Designing a minibinder against a Bacteroidaceae deaminase

The target is a deaminase from Bacteroidaceae, possibly one domain of a larger protein.

Target sequence: MARVQVFAVLSLDGCLSEKKGDACWALRPESYDIGKLFDVADYELTPVYPTSRLAENKSESLFLIEATHDTTDYINGLMRLQLIDEIILYTVPFIAGTGCHLFKANLPTSNWNLVEKKEYNGGILRTIYRKKNIQE

The starting binder has 72 residues: RRKRKFFNEVQRKMAEVAKGGSEDEIERFYDILDVVMDANENEDLSEEEYEEIIEKEKEKVKEILEEYKASN

Modelled complex:
Amino acid sequence: MARVQVFAVLSLDGCLSEKKGDACWALRPESYDIGKLFDVADYELTPVYPTSRLAENKSESLFLIEATHDTTDYINGLMRLQLIDEIILYTVPFIAGTGCHLFKANLPTSNWNLVEKKEYNGGILRTIYRKKNIQE
Amino acid sequence: RRKRKFFNEVQRKMAEVAKGGSEDEIERFYDILDVVMDANENEDLSEEEYEEIIEKEKEKVKEILEEYKASN
Repeated sequence: MARVQVFAVLSLDGCLSEKKGDACWALRPESYDIGKLFDVADYELTPVYPTSRLAENKSESLFLIEATHDTTDYINGLMRLQLIDEIILYTVPFIAGTGCHLFKANLPTSNWNLVEKKEYNGGILRTIYRKKNIQE
Repeated sequence: RRKRKFFNEVQRKMAEVAKGGSEDEIERFYDILDVVMDANENEDLSEEEYEEIIEKEKEKVKEILEEYKASN
């Protein structure tokens, strides 16, 4: 079955970076091991790829999608369909106050295991969560 | 691992068409993505066989984009 990773750069209060301006805290892909995420993934996933085809993919391919303002609805759809296997969070030490939240209201309750954590300079924390198997 | 560039490029071209493209054009893009993934994961393909498949799919992308432009 295809495996799906989401990675996101979030403020302390769960907001995605704005594209420009003072609320832009995007991380450089050459830093924070972000390039390694793309190197390991087989494919990048974007909202034009139908979730039905993703759900029916029987390969062992790894898909990676970045959480952005343009992908949040698609990613929340994947969450409601329980198609996300891992969530990679970069937490930046910033409170946005208002903004675009990655996790929308009315998501199904689900359990996740912390499988990795790593600190970076500047108070940035990466955490990797893997979806808990129902047999676990 | 085979290069993933073409898969990502097809998605970007598909996004350009999604605003006004027909269901037929969109479905043809989905089929192209499936063919490319199958080729990338087929360990039995030679590099020459792989490249031939990718070139055929590139031509299909060009055809779809030309049809889209002609209808708009």

The site spans target residues F38 to F63, including strand residues Y43 and E44, a loop carrying T46, V48, Y49 and P50, and helical R53. The binder meets it with two helices. All structures and outcomes here are computational predictions, and none comes from an assay. Every replacement is in the binder, and each trial is compared with the working design, the best so far.

1. What follows from N8S and Y30L, when N8 in the first helix rests on target E44 and Y30 in the second lies against target P50 and R53? Prediction: the pair ranks far better and is carried forward. S8 only grazes E44, while L30 keeps both partners, adds target Y49 and hydrogen-bonds to R53 through its backbone. Leucine may fit here better than a ring, though the replacements share the credit.

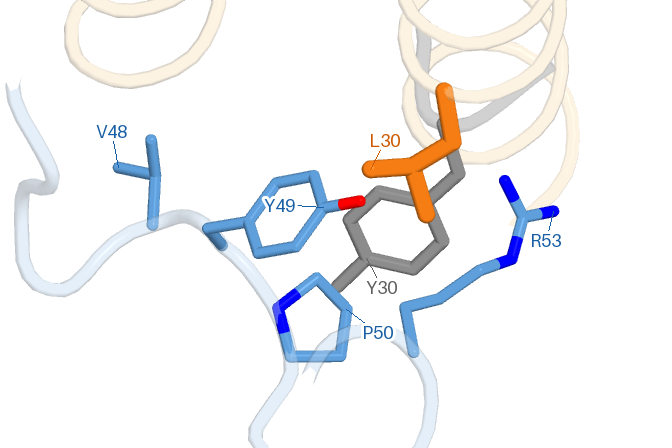
Y30L beside target Y49, P50 and R53, with the old side chain gray, the new one orange and target residues blue. Throughout, dashed lines are the polar contacts of just the one model drawn; some don't hold up in repeat predictions, and the text doesn't count them.

2. R4 hydrogen-bonds to the target's F38 backbone, and Q11 to the target's T46 side chain and E44 and T46 backbone. How do R4E and Q11M fare? Prediction: they rank worse. E4 hardly reaches the target, M11 settles on Y49, and binder F7 leaves Y49 and F63. Neither new side chain can donate those hydrogen bonds, a likely cost.

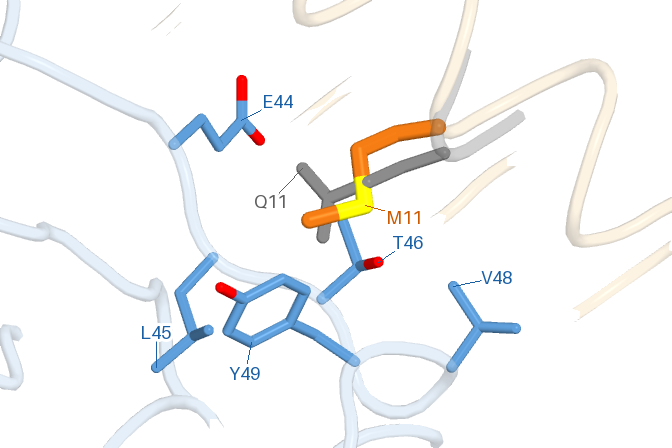
Q11M near target E44, T46, V48 and Y49.

3. What of R1A and M37I, which change a salt bridge partner of target D42 and a residue resting on target Y43? Prediction: they are harmless, ranking about the same, and are not kept. A1 has no lasting contact and I37 still meets Y43, suggesting that the terminal salt bridge matters little.

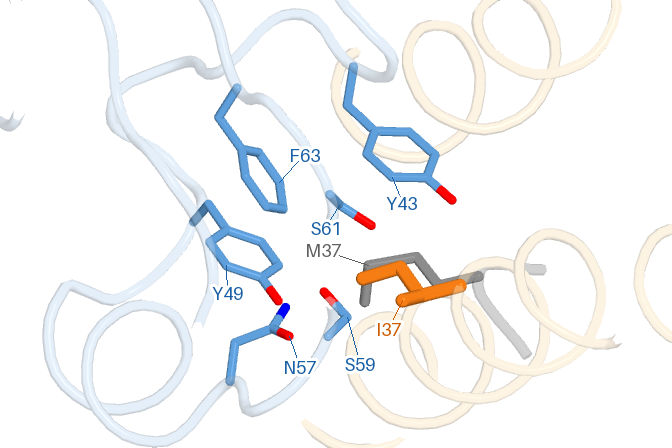
M37I among target Y43, Y49 and F63.

4. E27 forms a salt bridge with target R53, and M37 lies on target Y43. What happens with E27R and M37R? Prediction: binding is expected to weaken. R37 stays on Y43, but R27 finds no partner, and binder L30 and D31 lose their polar links to R53. Placing a positive charge near that arginine is a plausible cause.

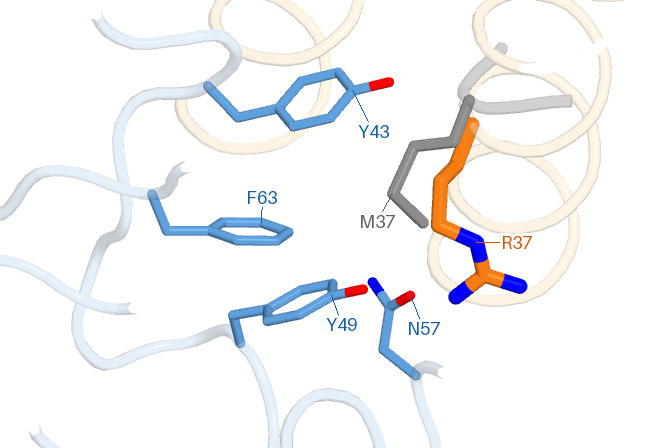
M37R beside target Y43, Y49 and F63.

5. K3 has no stable target contact, while N40 hydrogen-bonds to target Y43. Where do K3P and N40R lead? Prediction: the pair ranks better and joins the working design. P3 stays off the target, whereas R40 lies along Y43 and hydrogen-bonds to the target's D42 backbone. Binder E41 now bonds to Y43. Arginine's reach may help, though proline could also contribute by stiffening the loop.

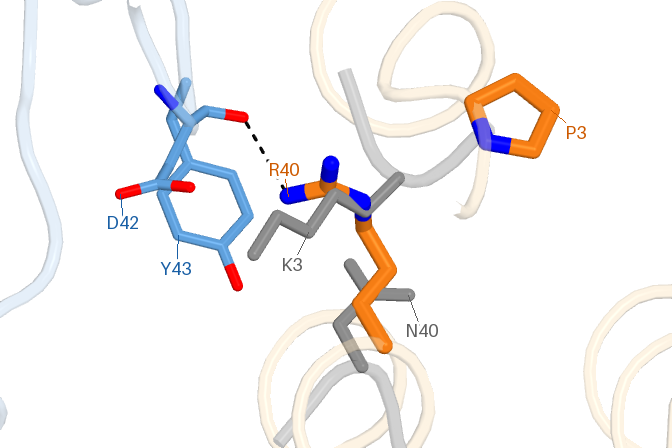
N40R and K3P, with target D42 and Y43.

6. L30 sits against target Y49, P50 and R53, and D34 pairs with R53. What do L30F and D34N do? Prediction: they are strongly damaging. F30 keeps the packing but loses the backbone hydrogen bond, N34 scarcely meets R53, and binder D31 loses its salt bridge too. The weakened hold on R53 probably matters, whichever replacement causes it.

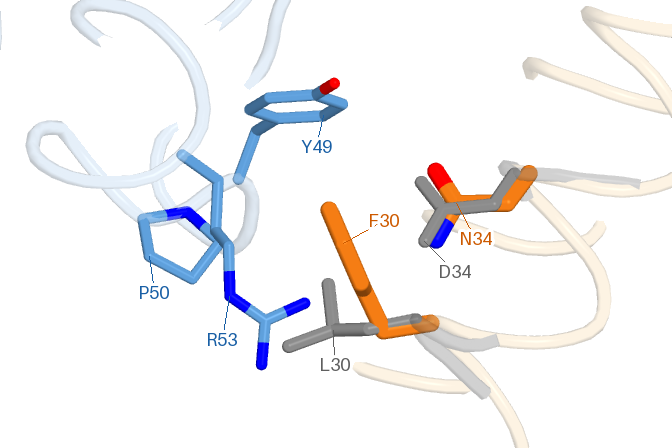
L30F and D34N near target Y49, P50 and R53.

7. What comes of Q11K and L33V, given that Q11 hydrogen-bonds to target E44 and T46 and L33 leans on target Y49? Prediction: they rank far worse. No reliable binding pose emerges, so contacts cannot explain the result. Lysine lacks glutamine's ability to both donate and accept hydrogen bonds, and valine is shorter than leucine; either could matter.

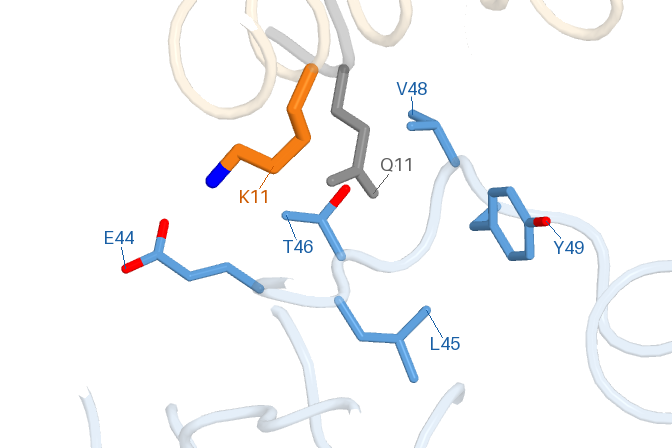
Q11K laid onto the earlier design's pose, near target E44, T46 and V48.

8. Q11 grips target E44 and T46, and E41 hydrogen-bonds to target Y43 and S61. How does the design respond to Q11T and E41N? Prediction: binding is expected to weaken greatly. T11 merely brushes target T46 and V48, as N41 does S59 and S61. Both remain polar but seem too short for the old bonds.

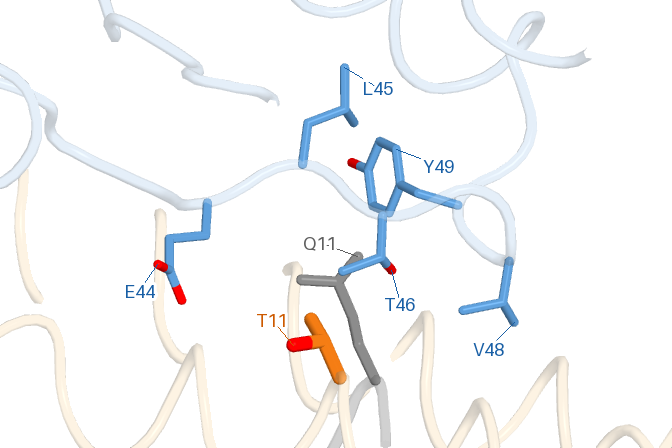
Q11T beside target E44, T46 and V48.

9. R1 now only skims target D39 to A41, while F7 packs against target Y43 and Y49. What results from R1M and F7K? Prediction: the pair ranks far worse. The pose shifts, neither new residue holds the target, and binder R4 and Q11 lose hydrogen bonds. Since R1A appeared harmless, putting a charge in place of F7's ring is the likelier cause.

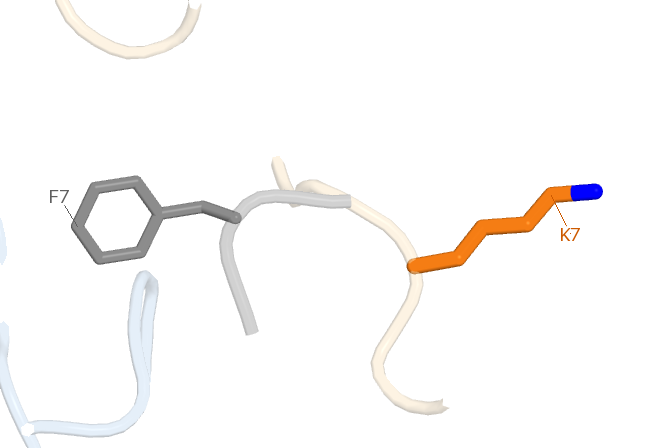
F7K with the old binder laid onto the new pose, where no target residue is close enough to draw.

10. What about R1S, M37I and E41A, when R1 skims the target, M37 contacts target Y43 and F63, and E41 bonds to target Y43 and S61? Prediction: they are tolerated, with about the same rank, and are not kept. S1 is free, I37 retains Y43 and A41 of the binder loses the hydrogen bonds. Binder R40 gains a salt bridge to target D42, and F7 regains F63, perhaps compensating. E41 thus looks dispensable, which points toward Q11T in trial 8.

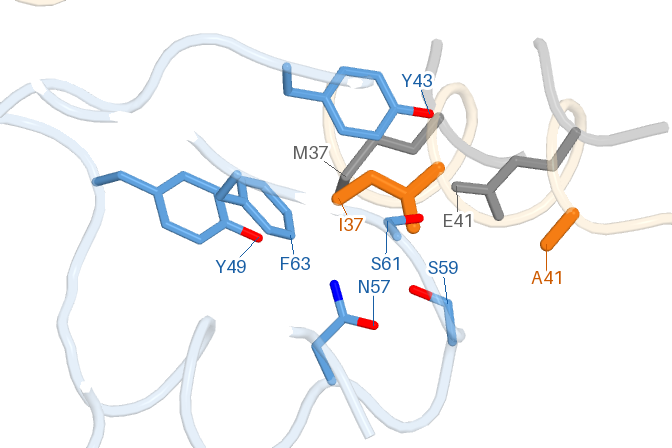
M37I and E41A near target Y43, S59, S61 and F63.

11. A15 grazes target V48, E27 pairs with target R53, and E41 bonds to target Y43 and S61. What is the effect of A15M, E27Q and E41S? Prediction: together they are harmful. M15 packs against V48, but Q27 loses the salt bridge, S41 is out of contact, and binder L30 leaves target Y49. As E41A was tolerated, the lost charge at 27 is a reasonable suspect.

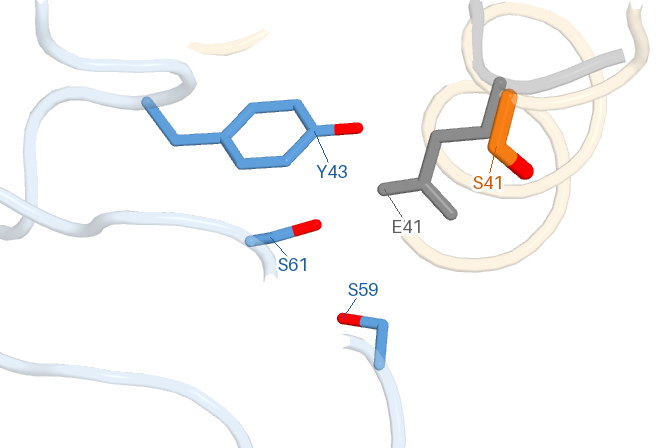
E41S beside target Y43, S59 and S61.

12. L33 rests on target Y49, and M37 on target Y43 and F63. How do the aromatic replacements L33F and M37W perform? Prediction: they rank far worse. The binder has no dependable placement. Two larger rings a helical turn apart may crowd the target's own aromatics, but no contacts confirm this.

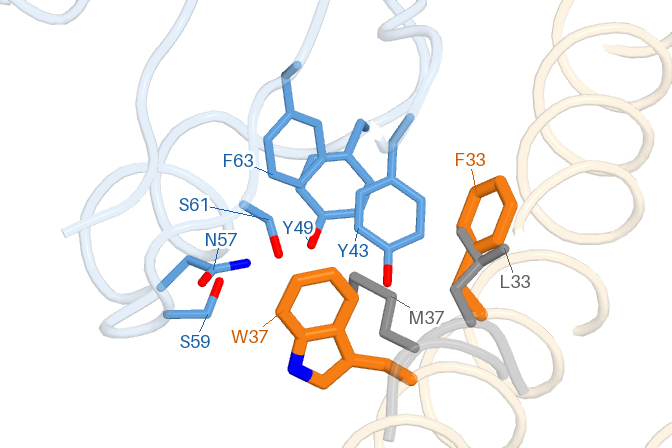
M37W and L33F among target Y43, Y49 and F63.

13. R4 contacts target F38, D42 and Y43, K13 has no steady partner, and M37 meets target Y43 and F63. What do R4F, K13H and M37I bring? Prediction: they are advantageous and all are carried forward. F4 spreads over target F38 and A41 through E44, while binder R2 hydrogen-bonds to the F38 and A41 backbone. H13 stays free and I37 keeps Y43. Some hydrogen bonds elsewhere go, but since M37I appeared in two neutral trials, the broad packing of F4 probably drives the gain.

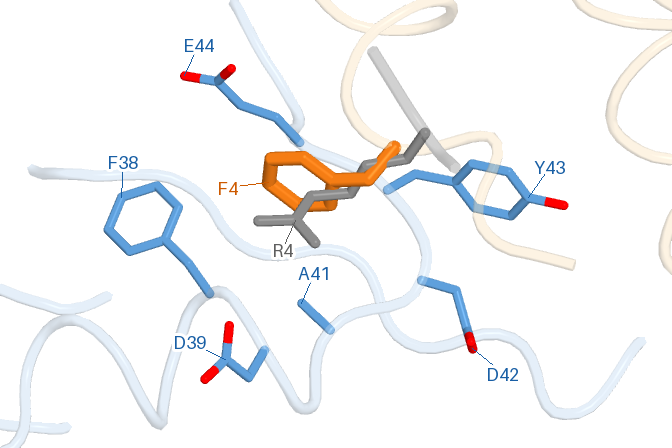
R4F beside target F38, A41, D42, Y43 and E44.

14. F7 packs on target Y43, Y49 and F63, M14 on target V48, and L30 on target Y49, P50 and R53. What follows from F7L, M14R and L30D? Prediction: they are severely damaging. No trustworthy pose is found. Shrinking one nonpolar contact and charging two others plausibly undermines the interface, though their effects cannot be separated.

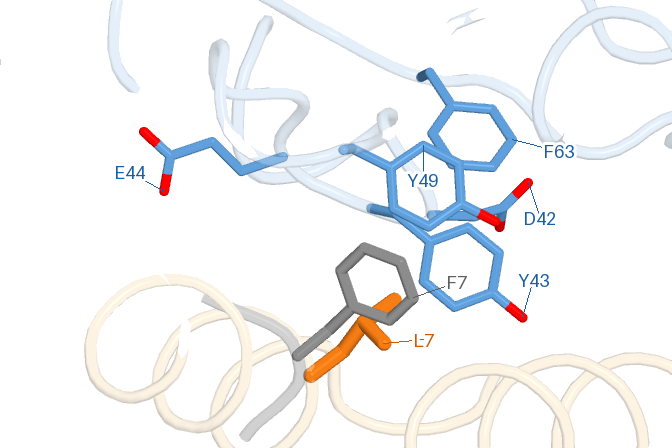
F7L laid onto the earlier design's pose, near target Y43, Y49 and F63.

15. And F7L with L33G, where F7 meets target Y43, Y49 and F63 and L33 also touches Y49? Prediction: the design ranks far worse. Its placement is too uncertain for contacts to be read. Both replacements remove bulk beside Y49, and glycine may also loosen the second helix.

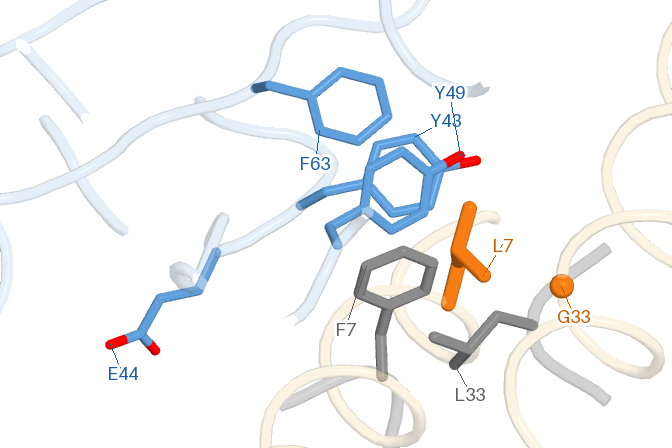
F7L and L33G near target Y43, Y49 and F63.

16. F4 covers target F38 and A41 through E44, and F7 touches target Y43, Y49 and F63. How do F4V and F7Y compare? Prediction: binding is expected to weaken sharply. Each new residue keeps only Y43, and binder R2 and S8 lose their hydrogen bonds. Valine probably covers too little surface, and tyrosine's hydroxyl may sit poorly among the target's rings.

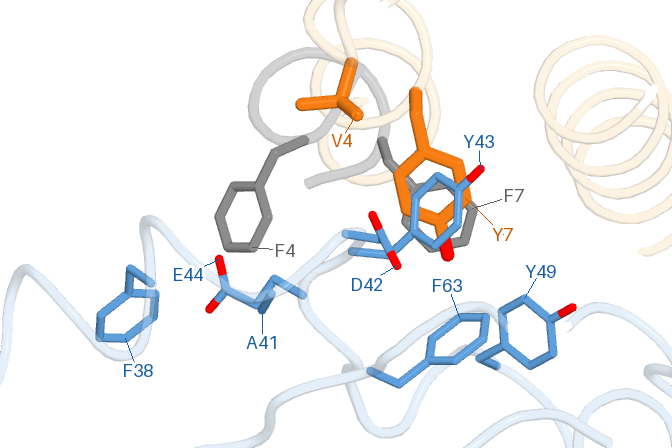
F4V and F7Y with target F38, Y43, Y49 and F63.

The overall best design comes from trial 13 and carries K3P, R4F, N8S, K13H, Y30L, M37I and N40R. It ranks far better than the start, and its interface is predicted with confidence.

Final sequence: RRPFKFFSEVQRHMAEVAKGGSEDEIERFLDILDVVIDARENEDLSEEEYEEIIEKEKEKVKEILEEYKASN

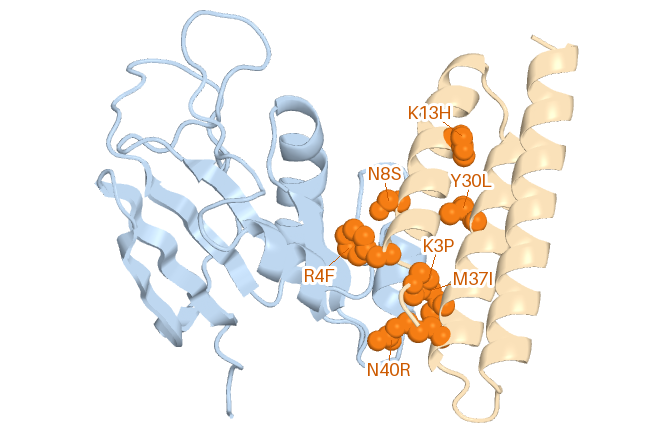
The final complex, with the target pale blue, the binder pale orange and side chains that differ from the start as orange spheres.

What does this target want from a binder? Every trial combines replacements, so each position's role is an inference. The predictions favor nonpolar cover for target Y43, Y49 and F63, supplied by binder F7, L33 and methionine or isoleucine at 37, with L30 against target Y49 and P50 and M14 on V48. They favor phenylalanine at binder position 4, glutamine at 11 for hydrogen bonds to target E44 and T46, and arginine at 40 beside target D42 and Y43. Target R53 appears to want acidic partners, here binder E27, D31 and D34. Binder positions 1 and 41 look more forgiving. The predictions argue against replacing F7 or Q11, removing negative charge near R53, charging the nonpolar contacts, or putting large rings at binder positions 30, 33 and 37.